Engineer: The target is a cupin type-2 domain-containing protein: MSVVHLLTHLPPDRSEEVMEELLSGRRFRVERIVSHGHVSPPGFWYDQAWHEWVLVLQGAARIVLAEPDETVALGPGDALLIPAHRRHRVDWTDPEQPTVWLAIHFD

The starting nanobody, numbered sequentially along its chain, is: QLQLVESGGGLVQAGGSMRLSCAASGSLSGYYVGWHRQAPGKQRELVAAIRDVRTGYDDSVKGRFTISRDNTKNTVYLQMNSLKVEDTAVYYCARIKGGGGGVEYWGQGTQVTVSS

Predicted complex (target, then binder):
């Protein structure tokens, strides 16, 4: 058993958003995501079969959800439940610092 | 070196359905795999992507296309329903770098033609 340090040893390559699985089981998956100004491609929407609970540990981000339309700003310590099939996209992450997310997918 | 081989394309009438397959020569676990399409005279555009449990779609195919994966076969599928003439394009399977990154590997493409 080892302690996981989510906010240290962040990926040095800022050119891409890095997603790392931390833990998974039959009905859930936990991952760390590190963004540096990365956003969803224009016109592209996530529509996922599992629920997602996402927490921002560091940095800042903005999520746009559809049907109904909502825009949610997230900073450190903020979390959002995105229900299965709720269409959403990331339209901003802070370009001046890393944004560290913890995402939990479950059915 | 990863190889991606698309199959399942062809001619279909508007309103019809078609399933594309993308077989990979290596593991796709932990990577985004996407379907891009290129219509004549247009730029190649991302249509759908999957990474493990994450799936997403371009707004132009909302409610009509479904991406899925069979981990045991290293295969990604694109189910296309309610096809429209404007879906006519060459469809490419691709392994994508995350977060706005470029494509690491492209397949050779499969033609989908939707007739009215």
């Amino acid at each position: 058993m080892s302690v996981v340090h989510l906010l240290t040893h962040l990926p040095p390559d800022r050119s891409e958003e890095v997603m790392e699985e931390l833990l998974s089981g039959r009905r859930f998956r936990v991952e760390r995501i590190v963004s540096h100004g990365h956003v969803s491609p224009p016109g592209f929407w996530y529509d996922q079969a599992w629920h997602e609970w996402v927490l921002v540990l560091q940095g800042a981000a903005r999520i746009v959800l559809a049907e109904p339309d909502e825009t949610v700003a997230l900073g450190p310590g903020d979390a959002l439940l995105i229900p299965a099939h709720r269409r959403h996209r990331v339209d901003w992450t802070d370009p001046e610092q890393p944004t560290v997310w913890l995402a939990i997918h479950f059915d | 070196q990863l190889q991606l081989v698309e199959s399942g394309g062809g001619l279909v009438q508007a309103g019809g359905s078609m399933r594309l397959s993308c077989a990979a020569s290596g593991s796709l676990s932990g990577y985004y795999v996407g379907w891009h399409r290129q219509a004549p005279g247009k730029q190649r555009e991302l249509v759908a992507a999957i990474r493990d449990v994450r799936t997403g779609y371009d707004d132009s195919v909302k409610g009509r296309f479904t991406i899925s994966r069979d981990n045991t076969k290293n295969t990604v599928y694109l189910q296309m329903n309610s096809l429209k003439v404007e879906d006519t394009a060459v469809y490419y399977c691709a392994r994508i770098k995350g977060g706005g990154g470029g494509v690491e590997y492209w397949g050779q493409g499969t033609q989908v033609t939707v007739s009215s």

Analyst: Every structure and effect here is predicted, and none rests on a binding measurement.

Engineer: Binder framework residue Ala49 rests against target Phe44. Is Ala49Val deleterious to binding?

Analyst: Yes, it is predicted to be strongly deleterious. Valine still meets Phe44, but binder Asp59 loses its backbone hydrogen bond to target Gly43. The extra bulk probably pushes the backbones apart.

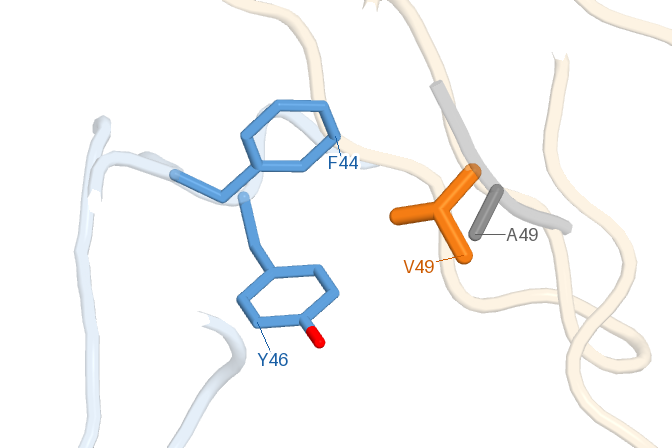
Ala49Val is shown near target Phe44 and Tyr46, with the old side chain gray, the new orange and target residues blue. Here and below, any dashes link polar atoms that lie close in one sampled model; the text follows the consensus of the predictions, so the two can differ.

Engineer: Tyr32 in CDR1 contacts target Met19 and hydrogen-bonds to target Tyr46. Does Tyr32Trp reduce the binder's hold?

Analyst: No, the modelled hold becomes firmer, and this variant becomes the parent. Tryptophan lies against both residues, while binder Arg51 loses a salt bridge to target Glu31. The broader ring may help, though these contacts do not establish the cause.

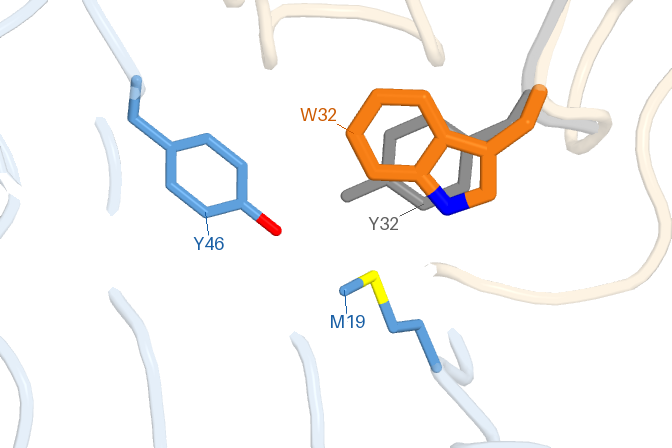
Tyr32Trp is shown with target Met19 and Tyr46.

Engineer: Arg51 in CDR2 touches target Met19 and hydrogen-bonds to its backbone, while binder Ala49 meets target Phe44. What would you expect from Ala49Trp/Arg51Trp?

Analyst: Much weaker predicted binding. No reliable bound arrangement emerges. Two large rings may overcrowd the interface, but neither can be blamed alone.

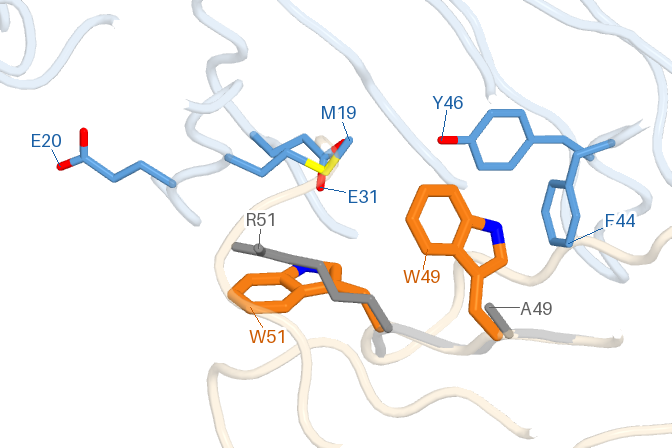
Ala49Trp/Arg51Trp is shown with target Met19, Glu31 and Phe44.

Engineer: Arg54 in CDR2 forms salt bridges with target Glu31 and Glu52 and touches Met19 and His105. Gly100 in CDR3 has no stable contact. Is Arg54Leu/Gly100Lys deleterious?

Analyst: Yes, severely so in the prediction. Leucine contacts target Gln48 and His105, and lysine reaches target His38. Losing both Arg54 salt bridges is the likely cost, although this variant does not separate the substitutions.

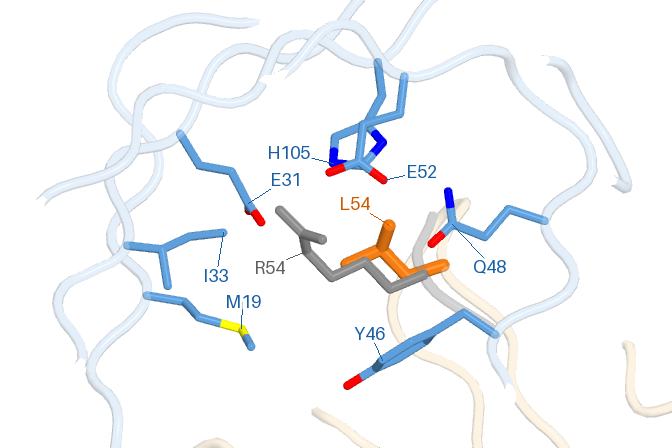
Arg54Leu is shown with target Glu31, Gln48, Glu52 and His105.

Engineer: Does Arg51Pro, at the binder's hydrogen bond to the target Met19 backbone, loosen the hold?

Analyst: Yes, the computed hold is greatly reduced. Proline only grazes target Met19 and Tyr46, and binder Trp32 and Val53 lose some packing. Proline cannot donate that hydrogen bond and may also distort CDR2.

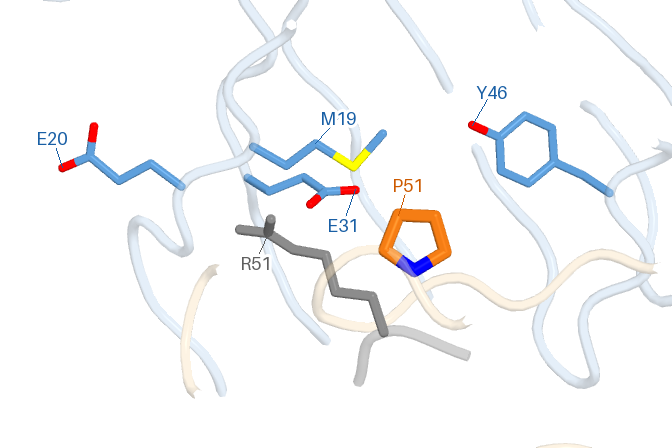
Arg51Pro is shown with target Met19, Glu31 and Tyr46.

Engineer: Ile96 in CDR3 makes no lasting target contact. What should Ile96Leu do, if anything?

Analyst: It is expected to strengthen binding, and it joins Trp32 in the parent. Leucine makes no lasting contact either, so the contacts leave this gain unexplained.

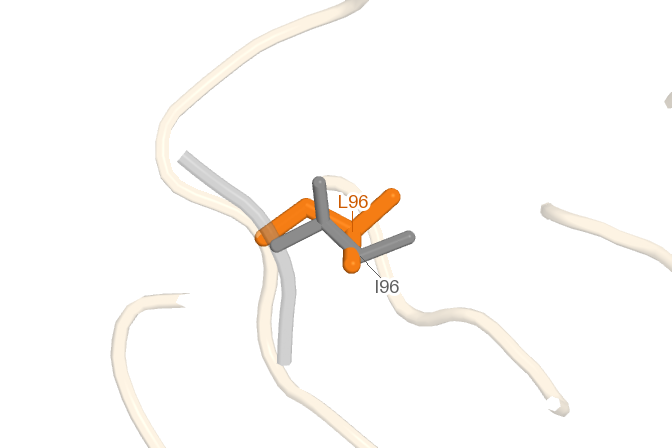
Ile96Leu is shown with no target residue close enough to draw.

Engineer: Thr55 in CDR2 hydrogen-bonds with the backbone of target Asp47. Is Thr55Trp deleterious?

Analyst: Yes, predicted binding is weaker. Tryptophan keeps the hydrogen bonding and adds contact with the target's Gln48 and Ala49. The contacts do not explain the loss, though the bulk may be awkward here.

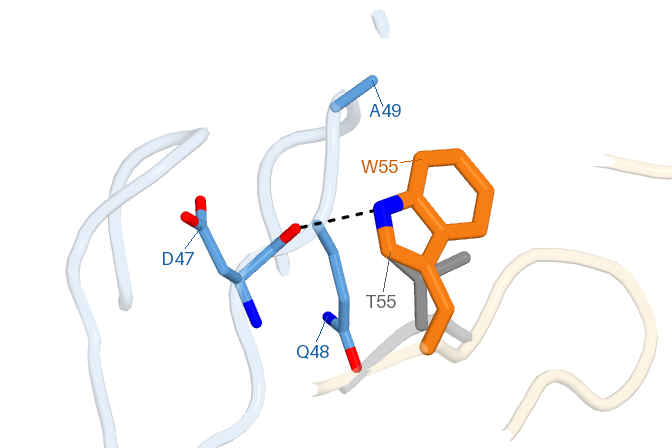
Thr55Trp is shown with target Asp47, Gln48 and Ala49.

Engineer: In CDR3, Gly101 brushes target Pro41 and Gly102 has no consistent partner. Does Gly101Phe/Gly102Glu reduce the hold?

Analyst: No, the predicted hold is firmer, and both substitutions enter the parent. Phenylalanine sits against target Pro41 and Phe44, while glutamate finds no steady partner. Covering that nonpolar patch plausibly helps, but the gain belongs to the pair.

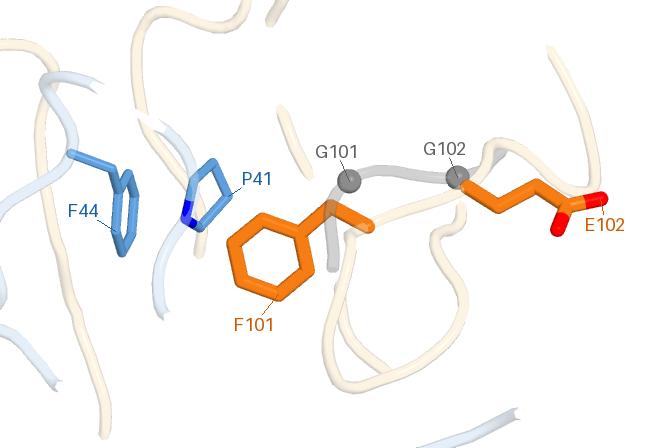
Gly101Phe/Gly102Glu is shown with target Pro41 and Phe44.

Engineer: Binder Trp32 lies against target Met19 and Tyr46. What would you expect from Trp32Leu?

Analyst: Little change in predicted binding, so the parent keeps tryptophan. Leucine has no stable target contact, which suggests that the ring's packing is dispensable in this parent.

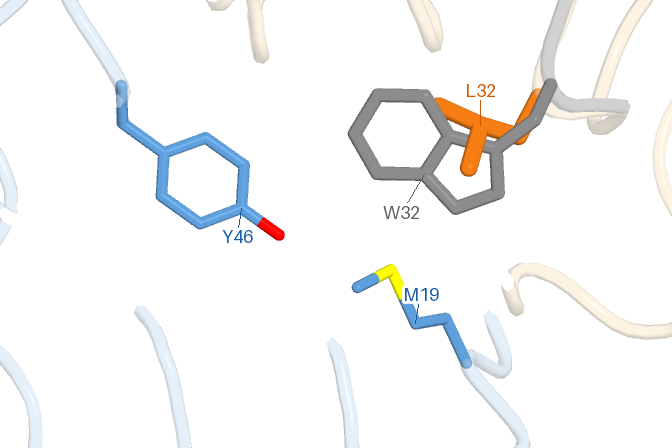
Trp32Leu is shown with target Met19 and Tyr46.

Engineer: Is Trp32Val, which puts a still smaller side chain in place of that ring, deleterious?

Analyst: No, it is computed to be about neutral and is not kept. Valine also lacks steady contact, while binder Lys97 gains a salt bridge to target Asp13. In both this variant and Trp32Leu, binder Arg54 picks up target Tyr46, which may compensate.

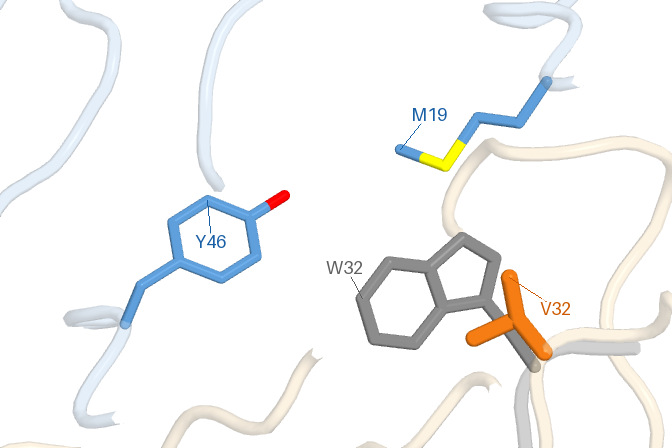
Trp32Val is shown with target Met19 and Tyr46.

Engineer: Binder Asp58 only skims target Pro42, Gly43 and Phe44. Does Asp58Trp weaken the hold?

Analyst: No, the modelled hold is essentially unaffected, and aspartate stays. Tryptophan hydrogen-bonds to the Pro42 backbone and covers Gly43 and Phe44. However, binder Leu46 and Ala49 lose Phe44, and binder Asp59 loses its bond to Gly43, so gains and losses seem to cancel.

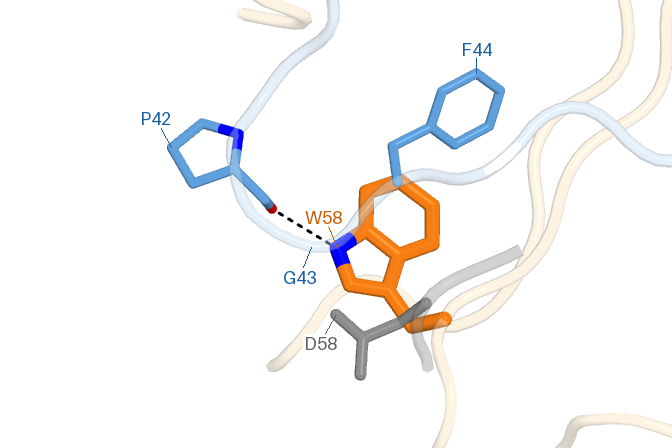
Asp58Trp is shown with target Pro42, Gly43 and Phe44.

Engineer: In this parent, binder Arg51 engages target Met19 and again forms a salt bridge with target Glu31. What should Arg51Lys do?

Analyst: Probably nothing to predicted affinity, so arginine remains. Lysine loses the salt bridge but keeps the Met19 packing and backbone hydrogen bond, which appear to matter more.

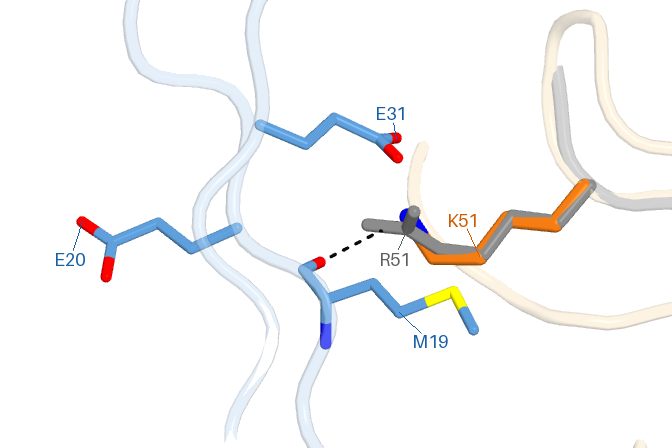
Arg51Lys is shown with target Met19, Glu20 and Glu31.

Engineer: Binder Thr55 bonds to the target Asp47 backbone. Is Thr55Ala deleterious?

Analyst: No, it is predicted to be neutral, and the parent stands. Alanine retains only the backbone-to-backbone bond, so the threonine hydroxyl seems unnecessary.

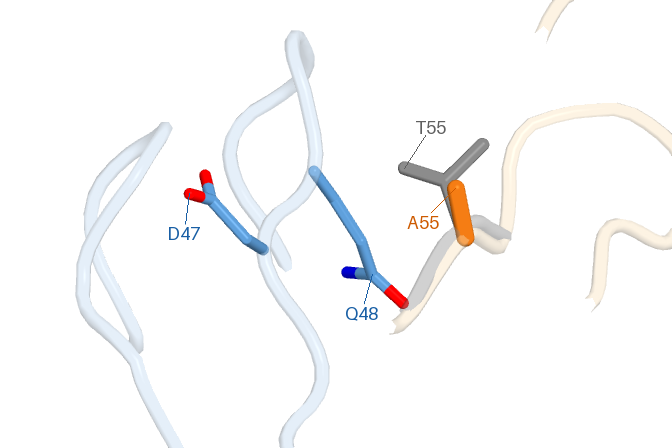
Thr55Ala is shown with target Asp47 and Gln48.

Engineer: Tyr57 in CDR2 pairs its backbone with target Trp45 and leans on target Asp47. Does Tyr57Thr reduce the hold?

Analyst: No, the computed hold is about the same, and tyrosine stays. Threonine loses Asp47, and binder Leu46 gains target Pro41. The backbone pairing survives and is probably the main contribution here.

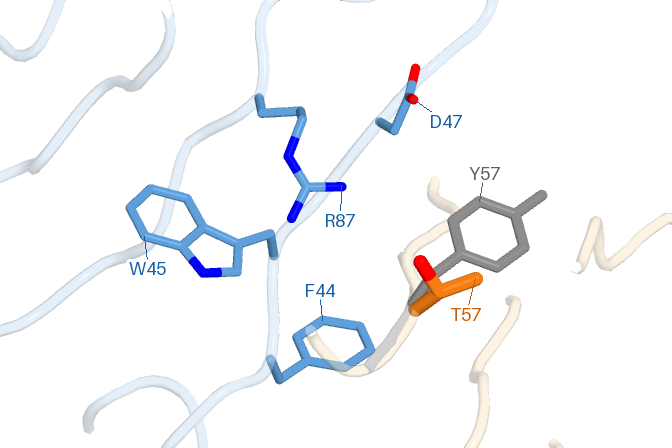
Tyr57Thr is shown with target Trp45, Asp47 and Arg87.

Engineer: Gly56 in CDR2 lightly touches target residues Phe44 through Asp47, and binder Phe101 covers target Pro41 and Phe44. What do you expect from Gly56Ala/Phe101Val?

Analyst: Weaker predicted binding. Alanine presses against target Phe44 and Tyr46, valine scarcely reaches Pro41, and binder Trp32 loses target Met19. Crowding at 56, loss of the ring at 101, or both could be responsible.

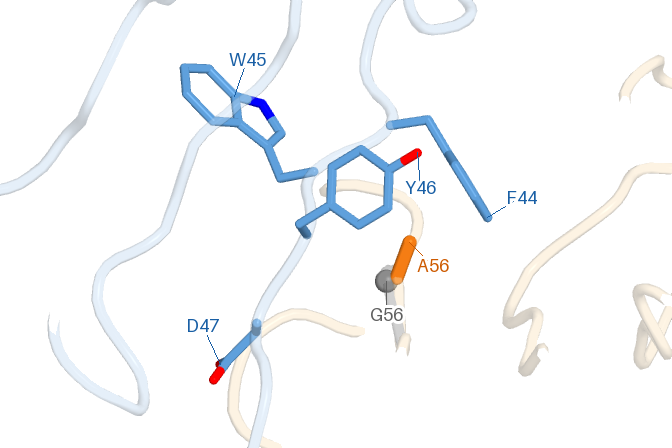
Gly56Ala is shown with target Phe44, Trp45, Tyr46 and Asp47.

Engineer: Binder Arg54 pairs with target Glu31 and Glu52. Is Arg54Trp deleterious?

Analyst: Yes, the predicted loss is large. Tryptophan contacts target Arg29, Gln48 and His105 and hydrogen-bonds to that histidine. Both salt bridges vanish, as does the bond from binder Arg51 to target Met19. As with leucine, packing apparently cannot replace a positive charge beside these glutamates.

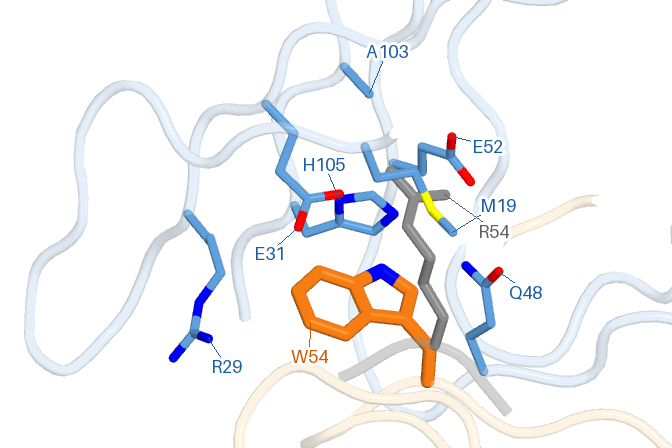
Arg54Trp is shown with target Arg29, Glu31, Gln48, Glu52 and His105.

Engineer: Does Tyr57Val loosen the hold, given the binder tyrosine's contacts with target Trp45 and Asp47?

Analyst: No, the modelled hold hardly changes, and the parent stays. Like threonine, valine gives up Asp47 but keeps the backbone bond to Trp45, again suggesting that the ring is optional.

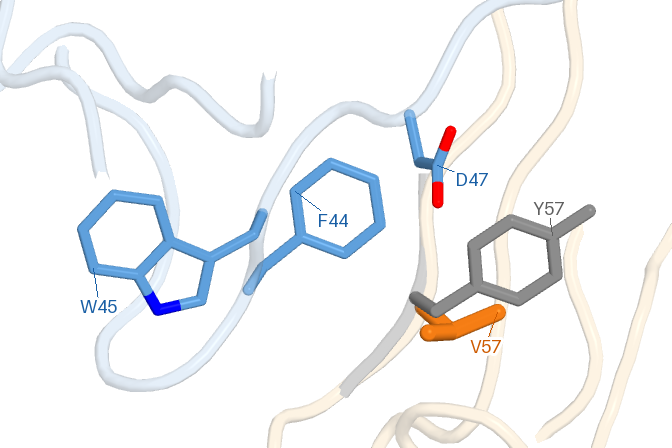
Tyr57Val is shown with target Phe44, Trp45 and Asp47.

Engineer: Which variant ranks best overall?

Analyst: Tyr32Trp/Ile96Leu/Gly101Phe/Gly102Glu, which is predicted to bind far better than the start and has a confidently modelled interface. Its sequence is: QLQLVESGGGLVQAGGSMRLSCAASGSLSGYWVGWHRQAPGKQRELVAAIRDVRTGYDDSVKGRFTISRDNTKNTVYLQMNSLKVEDTAVYYCARLKGGGFEVEYWGQGTQVTVSS

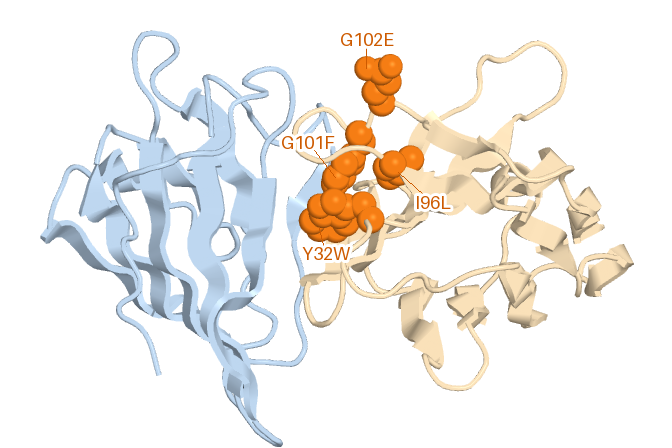
The final complex is shown with the target pale blue, the binder pale orange and the side chains that differ from the start as orange spheres.

Engineer: What does this target want from a binder?

Analyst: The predictions favor an interface centred on CDR2. Binder position 54 is best as arginine, reaching target Glu31 and Glu52, and position 51 as arginine or lysine, donating a hydrogen bond to the target Met19 backbone. Binder positions 55, 57 and 59 pair their backbones with target Asp47, Trp45 and Gly43, and the first two accept smaller side chains.

In CDR3, the predictions favor Leu96, for no evident contact reason, and Phe101 together with Glu102, with the ring over target Pro41 and Phe44. At binder position 32, tryptophan outranks tyrosine, though leucine and valine do about as well as tryptophan in the later parent.

They disfavor enlarging binder Ala49, placing proline at 51 or tryptophan at 55, and trading the charge at 54 for hydrophobic contact. Binder Gly56 and Phe101 are safest kept, since changing them together lowers predicted binding.